Design review of a nanobody against a Mov34/MPN/PAD-1 family protein

The target is a Mov34/MPN/PAD-1 family protein from Mycobacteriales. The nanobody sits on a site where several strands and their adjoining loops meet a helix near the target's C-terminus.

Target sequence: MNFSPSVIITDEAMDIMLTAGLAELPYETGGILAGFRTEDQVVVTRAAVVPDADSSRREYQLHKRSATEELARLKIGTSAVVGFVGDWHTHPADVPPSSIDVTSLEFVARSAGDLVALVVLPFHQGEPRPVHVRVGRQLGSARLNRRARVTIHHAPLTITSVKAEDLERSAESALKSKETPAT

Starting nanobody sequence: QVQLQESGGGLVQAGGSLRLSCAASGRTSRVFTYGWFRQAPGKEREFVAAILVIADKTYDADSVKGRFAISRDNAKNTVYLQMNSLKPEDTAVYYCAAAVKIGDYGAPEDFQYWGQGTQVTVSS

Co-folded model of the target and the binder:
Amino acid sequence: MNFSPSVIITDEAMDIMLTAGLAELPYETGGILAGFRTEDQVVVTRAAVVPDADSSRREYQLHKRSATEELARLKIGTSAVVGFVGDWHTHPADVPPSSIDVTSLEFVARSAGDLVALVVLPFHQGEPRPVHVRVGRQLGSARLNRRARVTIHHAPLTITSVKAEDLERSAESALKSKETPAT
Amino acid sequence: QVQLQESGGGLVQAGGSLRLSCAASGRTSRVFTYGWFRQAPGKEREFVAAILVIADKTYDADSVKGRFAISRDNAKNTVYLQMNSLKPEDTAVYYCAAAVKIGDYGAPEDFQYWGQGTQVTVSS
């Protein structure tokens, strides 16, 4: 089994996350990631902040209702291929995702029934540190047990200067080819 | 599987022009982006230009901006590199490349398929 996922994030989406993270220090912040998937890539074309009213130096929580509302706003005027692909949050210290973060990613992957990304942006003394990326992948169906199995992968990150709309337009062609292949 | 074949290289005087062609064949419907790279003797292969197939958007390296232009003939599955105002430092083997994965397209590892290359020599 040779599954090796990667995550692509646009400059635009990265800038939103970094700007929000810097502005909220020393508190955590976070939100949602939107874009599309290929067979083994999660392509993040857009990001949005979803404030946590209880946010502090404790762990950020992404509330489902707020995430759903913000996703709807993000999709206005975008390509139909744009959908939820994961979530992100910051750490005010240079630490990797916690076991709670990984458990949350497992739940999100199971709920989506597809590849999802977790992007964690750590800071140290107000400076950004290397980003941590994980991909959750739902395997199989729940028919054999009550919950579908989820695997968690470390994934390399590529930040792309290709504009979100250009990537999304290119994905529209791939999506159409997948749904209804020409004979 | 995508096959790429470059043509149009040669010897040209500084200030001159040359047009490179890259014929693509095979499973070209899966190609997301075509690119041109070049490699001078003793140097690393470097990005020159790329074109996103569906979006029809082009990206050029700063060193060639305003002088080189990538383009594509959709009907012929052919990618071109128009090179104007050539300089001796443009001397290199030029490679056509195709990407079937999403990337930044500024580095060779972003491309999965490569041609054999065509030599461009610019005399001073």

All structures here are models, and every effect on binding is a prediction drawn from them, not a measurement. Residues are numbered sequentially along each chain, not by an antibody scheme.

At the start, the binder's CDR3 loop lies against target Ile8, Phe36 and Val43, pairs with Asp40, and hydrogen bonds to Gln41, Thr160 and Ser161. CDR2 covers target Val162 and the helix at Asp166, Ser170 and Ser173. Each mutant is made from, and compared with, the parent sequence, meaning the best design up to that point.

Mutant 1. Ala107Arg replaces a CDR3 alanine that has no lasting contact with the target. The mutant scores above the starting design and becomes the parent sequence. Arg107 only grazes target Thr158. Elsewhere, binder Lys57 gains a salt bridge to target Asp166 and binder Tyr105 settles against target Ser161, while binder Leu52 loses its packing with Asp166 and binder Tyr59 loosens from target Val162 and Asp166. The benefit may be indirect, since the arginine's own contact explains little.

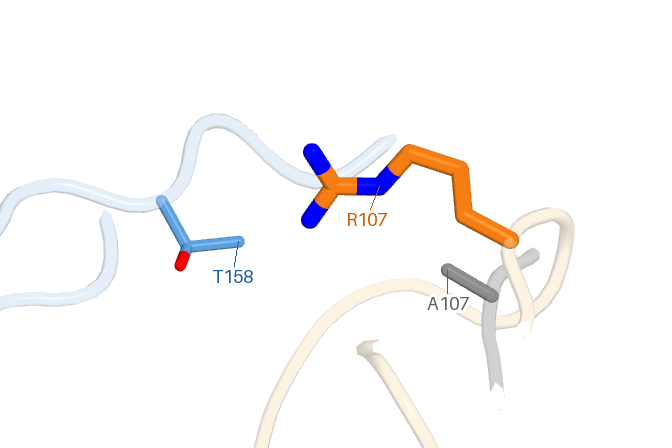
Ala107Arg beside target Thr158, with the old side chain in gray, the new one in orange and the target in blue. Dashes in these pictures mark polar contacts in a single prediction; the description keeps to bonds found in a majority of the models.

Mutant 2. Ile102Leu changes a CDR3 residue that nestles against target Ile8, Phe36 and Val43 and makes a backbone hydrogen bond to Gln41. It is predicted to bind far more weakly, so isoleucine stays. Leucine keeps the hydrogen bond and the Phe36 contact but loses Ile8 and Val43. The two side chains match in size and are both nonpolar, which suggests that this hydrophobic patch is sensitive to how well a given shape covers it.

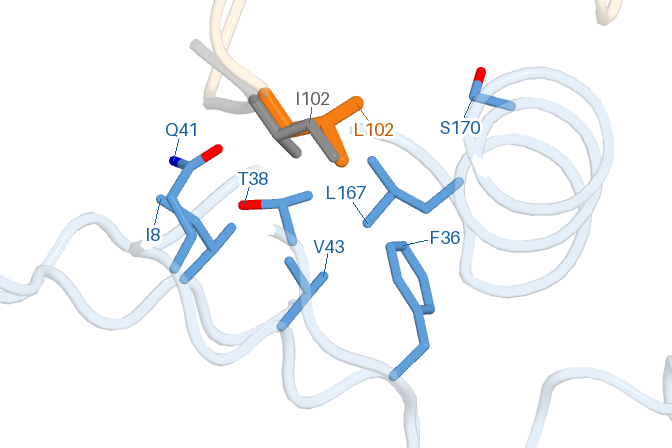
Ile102Leu among target Ile8, Phe36, Gln41, Val43 and their neighbors.

Mutant 3. Gly103Phe adds a ring where the CDR3 backbone hydrogen bonds to target Thr160. The replacement is computed to be strongly unfavorable and is dropped. The hydrogen bond survives and the ring meets target Ile8 and Thr158, so the contacts do not account for the loss. Glycine may allow a backbone conformation or close approach that a bulky residue strains.

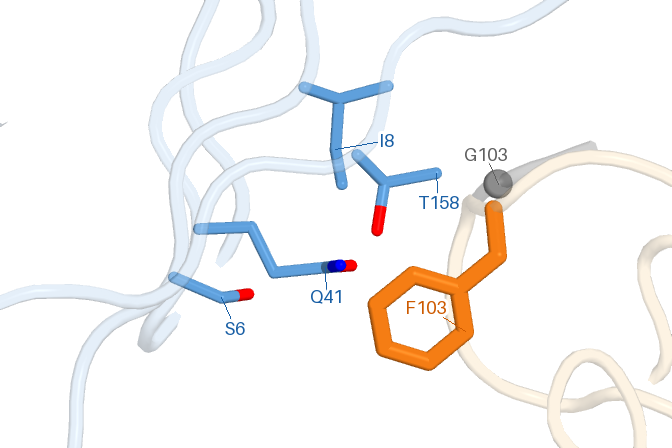
Gly103Phe with target Ser6, Ile8, Gln41 and Thr158.

Mutant 4. Tyr105Lys exchanges a CDR3 ring resting on target Ser161 and Val162 for a flexible, charged chain. This is expected to reduce affinity, and tyrosine is retained. The lysine hydrogen bonds to Ser161 and still lies against Val162. Binder Leu52 and Tyr59 pick up contacts, but the salt bridge from binder Lys57 to target Asp166 disappears. Losing that pair, or the ring's broad surface, may outweigh the gains.

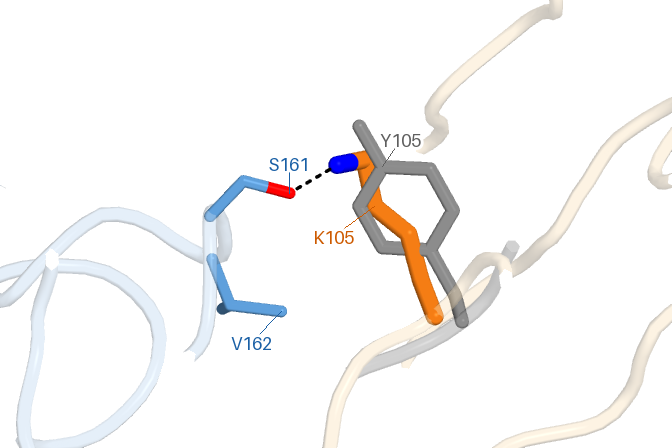
Tyr105Lys next to target Ser161 and Val162.

Mutant 5. Tyr59Trp enlarges a CDR2 aromatic residue that only brushes target Val162 and Asp166. It scores below the parent sequence and is set aside. Tryptophan sits more firmly on Val162 and binder Leu52 regains Asp166, but binder Tyr105 loses its own contact with Val162. The larger ring may simply displace a useful neighbor.

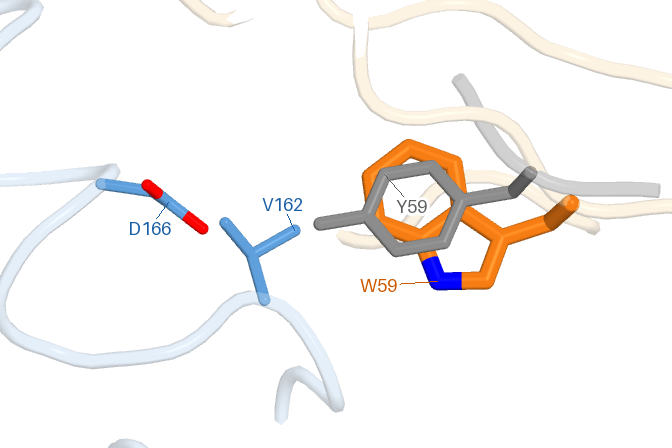
Tyr59Trp near target Val162 and Asp166.

Mutant 6. Ala55Leu lengthens a CDR2 side chain that abuts Asp166 on the target helix. The replacement is predicted to impair binding and is not kept. Leucine extends the contact to target Arg169 and Ser170, and binder Ile54 reaches target Ala174, while binder Ile102 slips off target Val43. Added nonpolar bulk against these polar helix residues may earn little and disturb the seating of CDR3.

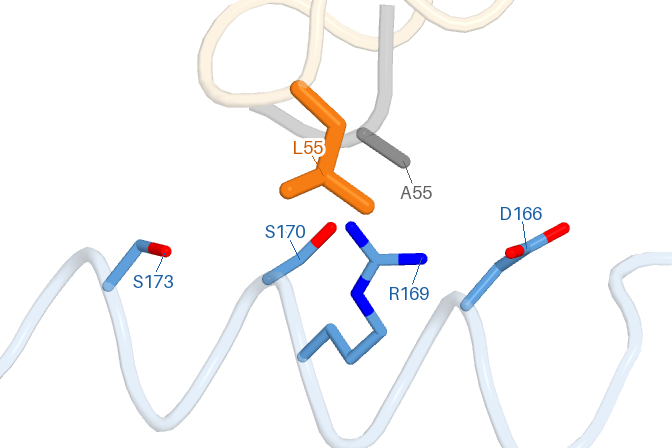
Ala55Leu with target Asp166, Arg169, Ser170 and Ser173.

Mutant 7. Ile54Ala and Arg107Glu come together. In CDR2, Ile54 lies against target Ser170 and Ser173, while in CDR3, Arg107 skims target Thr158. The pair is expected to enhance affinity, and both replacements enter the parent sequence. Ala54 keeps only Ser170, and Glu107 has no stable target contact. A smaller residue may fit the helix more easily, but neither replacement is tested alone, so neither can take the credit. A positive charge at binder position 107 does not appear essential.

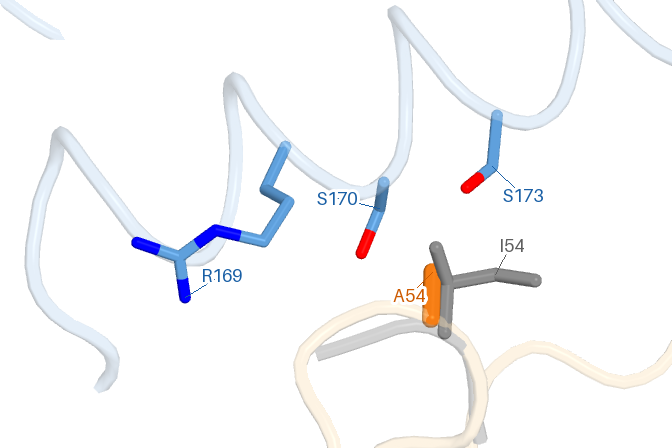
Ile54Ala beside target Arg169, Ser170 and Ser173.

Mutant 8. Tyr59Leu removes the CDR2 ring that lightly touches target Val162 and Asp166. The mutant is predicted to bind more weakly, leaving the parent sequence unchanged. Leucine makes no persistent contact with the target, and binder Ala54 comes away from target Ser170, although binder Asp104 gains a hydrogen bond to target Thr160. Tyrosine's reach and shape may matter more than its faint contacts imply.

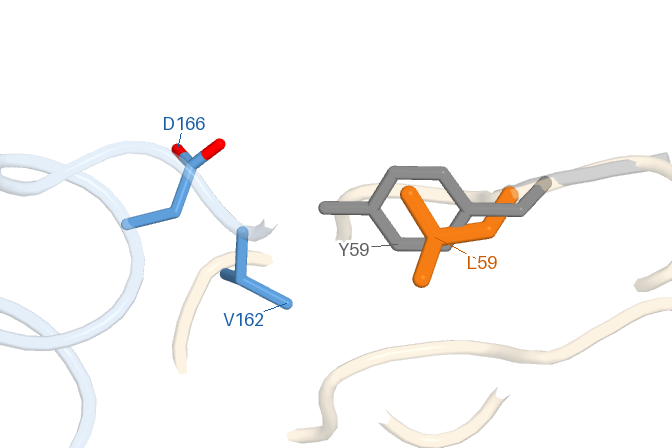
Tyr59Leu with target Val162 and Asp166.

Mutant 9. Lys101His and Asp104Asn alter two charged CDR3 residues. Lys101 forms a salt bridge with target Asp40, while Asp104 rests on target Thr160 and hydrogen bonds to the backbone of Ser161. The combination is computed to be unfavorable, and neither replacement is carried forward. His101 loses the salt bridge and just reaches target Gln41. Asn104 keeps the aspartate's contacts and adds a hydrogen bond to the backbone of target Ile159. The missing charge pair is a plausible cause, though this mutant cannot separate the two effects.

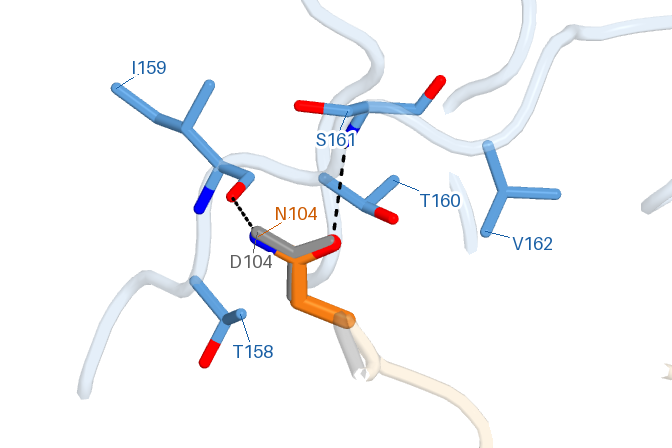
Asp104Asn along the target segment from Thr158 to Val162.

Mutant 10. Ala54Trp puts the largest side chain where a CDR2 methyl group meets target Ser170. It scores below the parent sequence, so alanine remains. Tryptophan spreads over target Ser170, Ser173, Ala174 and Ser177 and makes a backbone hydrogen bond to Ser173, but binder Ala55 loses target Asp166. As with Ala55Leu, bulk against the helix seems to add contacts at the expense of the fit elsewhere.

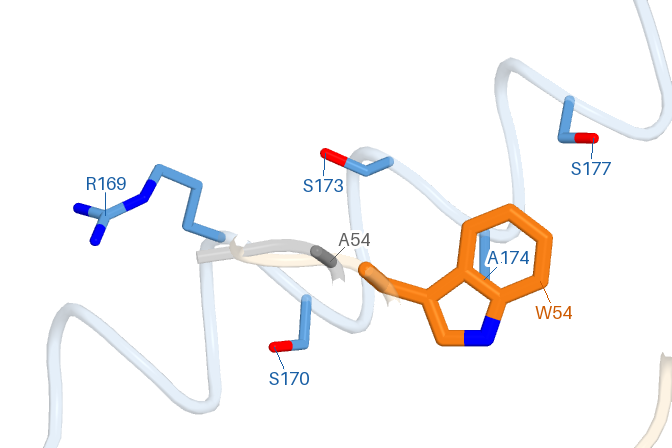
Ala54Trp with target Arg169, Ser170, Ser173, Ala174 and Ser177.

Mutant 11. Phe32Leu changes a CDR1 residue that, in the parent sequence, leans on Leu167 and Ser170 of the target helix. The replacement is expected to reduce affinity and is discarded. Leucine loses Leu167 and makes only glancing contact with target Ser170 and Ala174. New contacts from binder Ala54 to target Arg169 and from binder Asp104 to target Thr160 do not compensate. The shorter side chain probably cannot reach the nonpolar part of the helix.

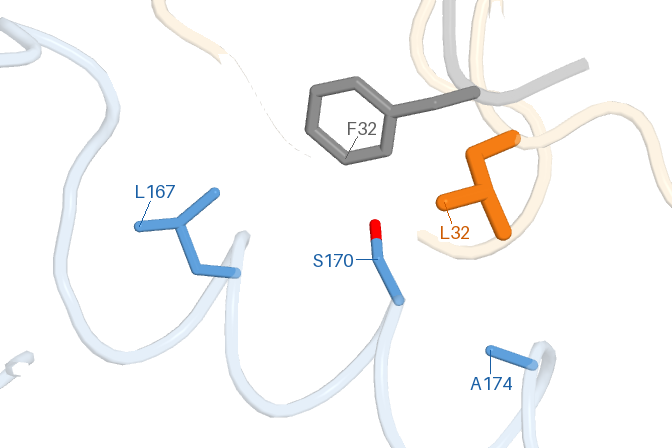
Phe32Leu near target Leu167, Ser170 and Ala174.

Mutant 12. Leu52Ile and Tyr59Trp are combined in CDR2, where Leu52 now sits against target Val162 and Tyr59 grazes Val162 and Asp166. Together they are predicted to impair binding, and both are dropped. Ile52 only skims target Val162 and Ser170, Trp59 holds no regular contact, and binder Ile102 loses target Phe36. Looser packing is the likely cost. Tyr59Trp alone also scores below an earlier parent sequence, so the effect of Leu52Ile remains unclear.

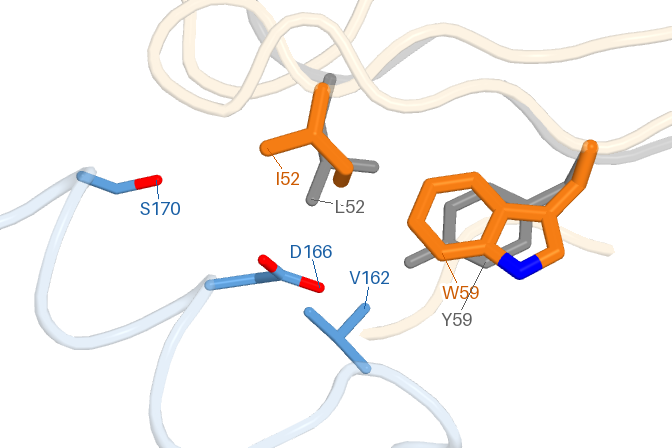
Leu52Ile and Tyr59Trp with target Val162, Asp166 and Ser170.

Mutant 13. Lys101Glu reverses the charge of the CDR3 residue paired with target Asp40. This mutant is predicted to bind more weakly, and lysine stays. Glutamate loses the salt bridge and is left with a marginal contact to target Gln41. It may also be repelled by Asp40. This single replacement supports the reading of mutant 9, that the target's acidic loop favors a positive partner.

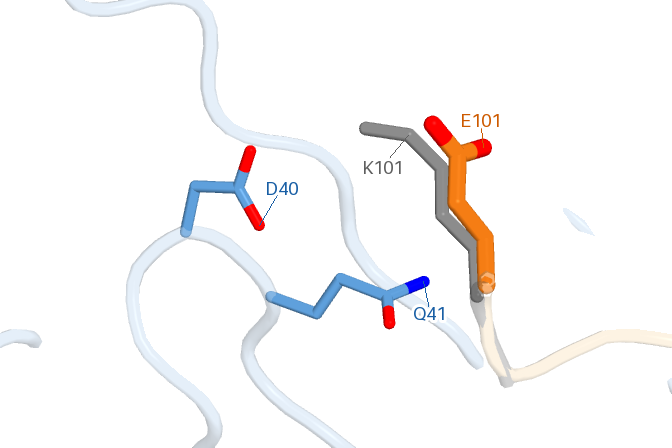
Lys101Glu beside target Asp40 and Gln41.

Mutant 14. Tyr59Arg places a positive charge where the CDR2 tyrosine brushes target Val162 and Asp166. It is computed to be unfavorable and is not adopted. Arginine hydrogen bonds to target Ser161 but forms no salt bridge with Asp166. Binder Ala54 shifts from target Ser170 to Arg169, and binder Asp104 gains its bond to target Thr160. With tryptophan, leucine and arginine all scoring below it, tyrosine may help position its neighbors, though the contacts leave the reason open.

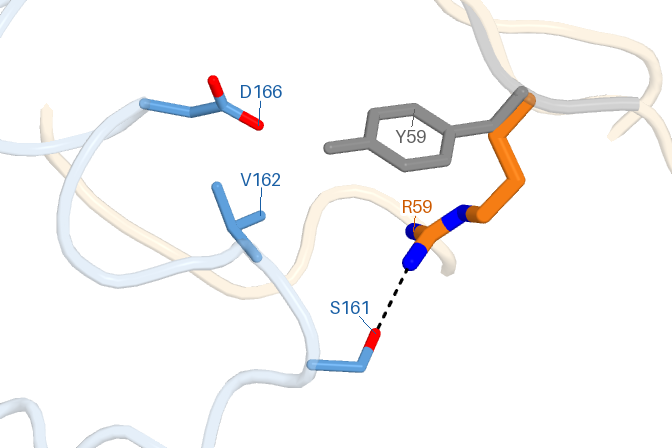
Tyr59Arg with target Ser161, Val162 and Asp166.

Mutant 15. Phe32Gln puts a polar amide in place of the CDR1 ring that meets target Leu167 and Ser170. It scores far below the parent sequence, which keeps phenylalanine. Glutamine loses Leu167 and scarcely reaches Ser170, although binder Asp104 again bonds to target Thr160. The penalty is larger than with leucine, suggesting that both nonpolar character and the ring's size matter here.

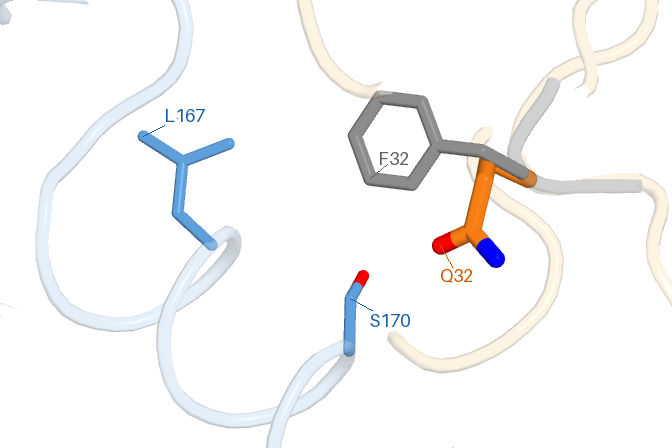
Phe32Gln next to target Leu167 and Ser170.

Mutant 16. Ile102Phe introduces a ring at the CDR3 position that now contacts target Phe36 and Val43 and makes a backbone hydrogen bond to Gln41. The replacement is predicted to improve binding and is kept. Phenylalanine preserves those interactions and adds target Thr38, Leu167, Ser170 and Ala171. It probably fills the space between the target's strands and helix more completely than isoleucine or leucine does. Binder Asp104 also gains its bond to target Thr160, but that bond appears in several lower-scoring mutants and is unlikely to explain the gain alone.

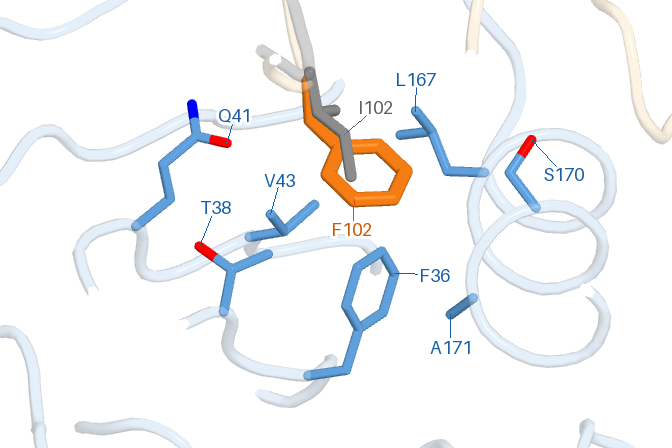
Ile102Phe among target Phe36, Thr38, Gln41, Val43, Leu167, Ser170 and Ala171.

Mutant 16 is the best design overall. It differs from the start by Ile54Ala, Ile102Phe and Ala107Glu, the last reached by way of arginine. It scores far above the starting nanobody, and its interface is modeled with confidence.

Final sequence: QVQLQESGGGLVQAGGSLRLSCAASGRTSRVFTYGWFRQAPGKEREFVAAILVAADKTYDADSVKGRFAISRDNAKNTVYLQMNSLKPEDTAVYYCAAAVKFGDYGEPEDFQYWGQGTQVTVSS

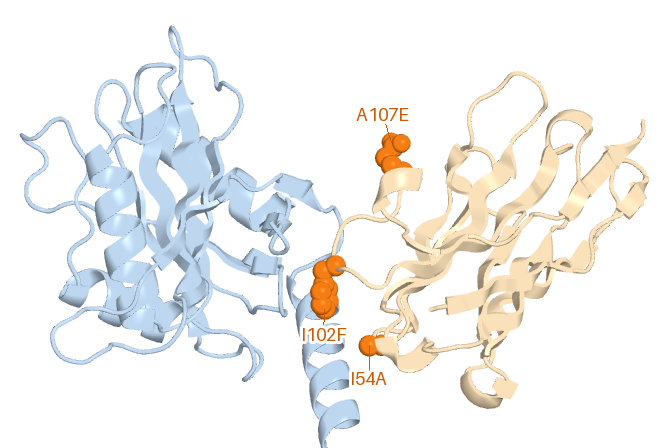
The whole final complex, with the target in pale blue, the binder in pale orange and the side chains from Ile54Ala, Ile102Phe and Ala107Glu as orange spheres.

For this target, the predictions favor a pair of aromatic anchors: binder Phe102 spanning the hydrophobic patch from target Phe36 and Val43 to the helix, and binder Phe32, whose replacements both lose target Leu167. Around them, they favor positive residues facing the target's aspartates, with binder Lys101 on Asp40 and binder Lys57 on Asp166, though only Lys101 is tested directly. Along target Thr160 to Val162, the preferred CDR3 keeps Gly103, the hydrogen-bonding Asp104 and the ring of Tyr105. The preferred CDR2 has small residues at 54 and 55 against the helix and retains Leu52 and Tyr59. Binder position 107 appears to accept either charge.

The predictions argue against bulk at binder positions 54, 55 and 103, smaller or polar residues at 32, leucine at 102, lysine at 105 and loss of the positive charge at 101. Extra contacts alone are a poor guide, since several larger side chains touch more of the target yet score below their parent sequence. Added packing is favored where it fills out the hydrophobic patch and leaves the surrounding interactions intact.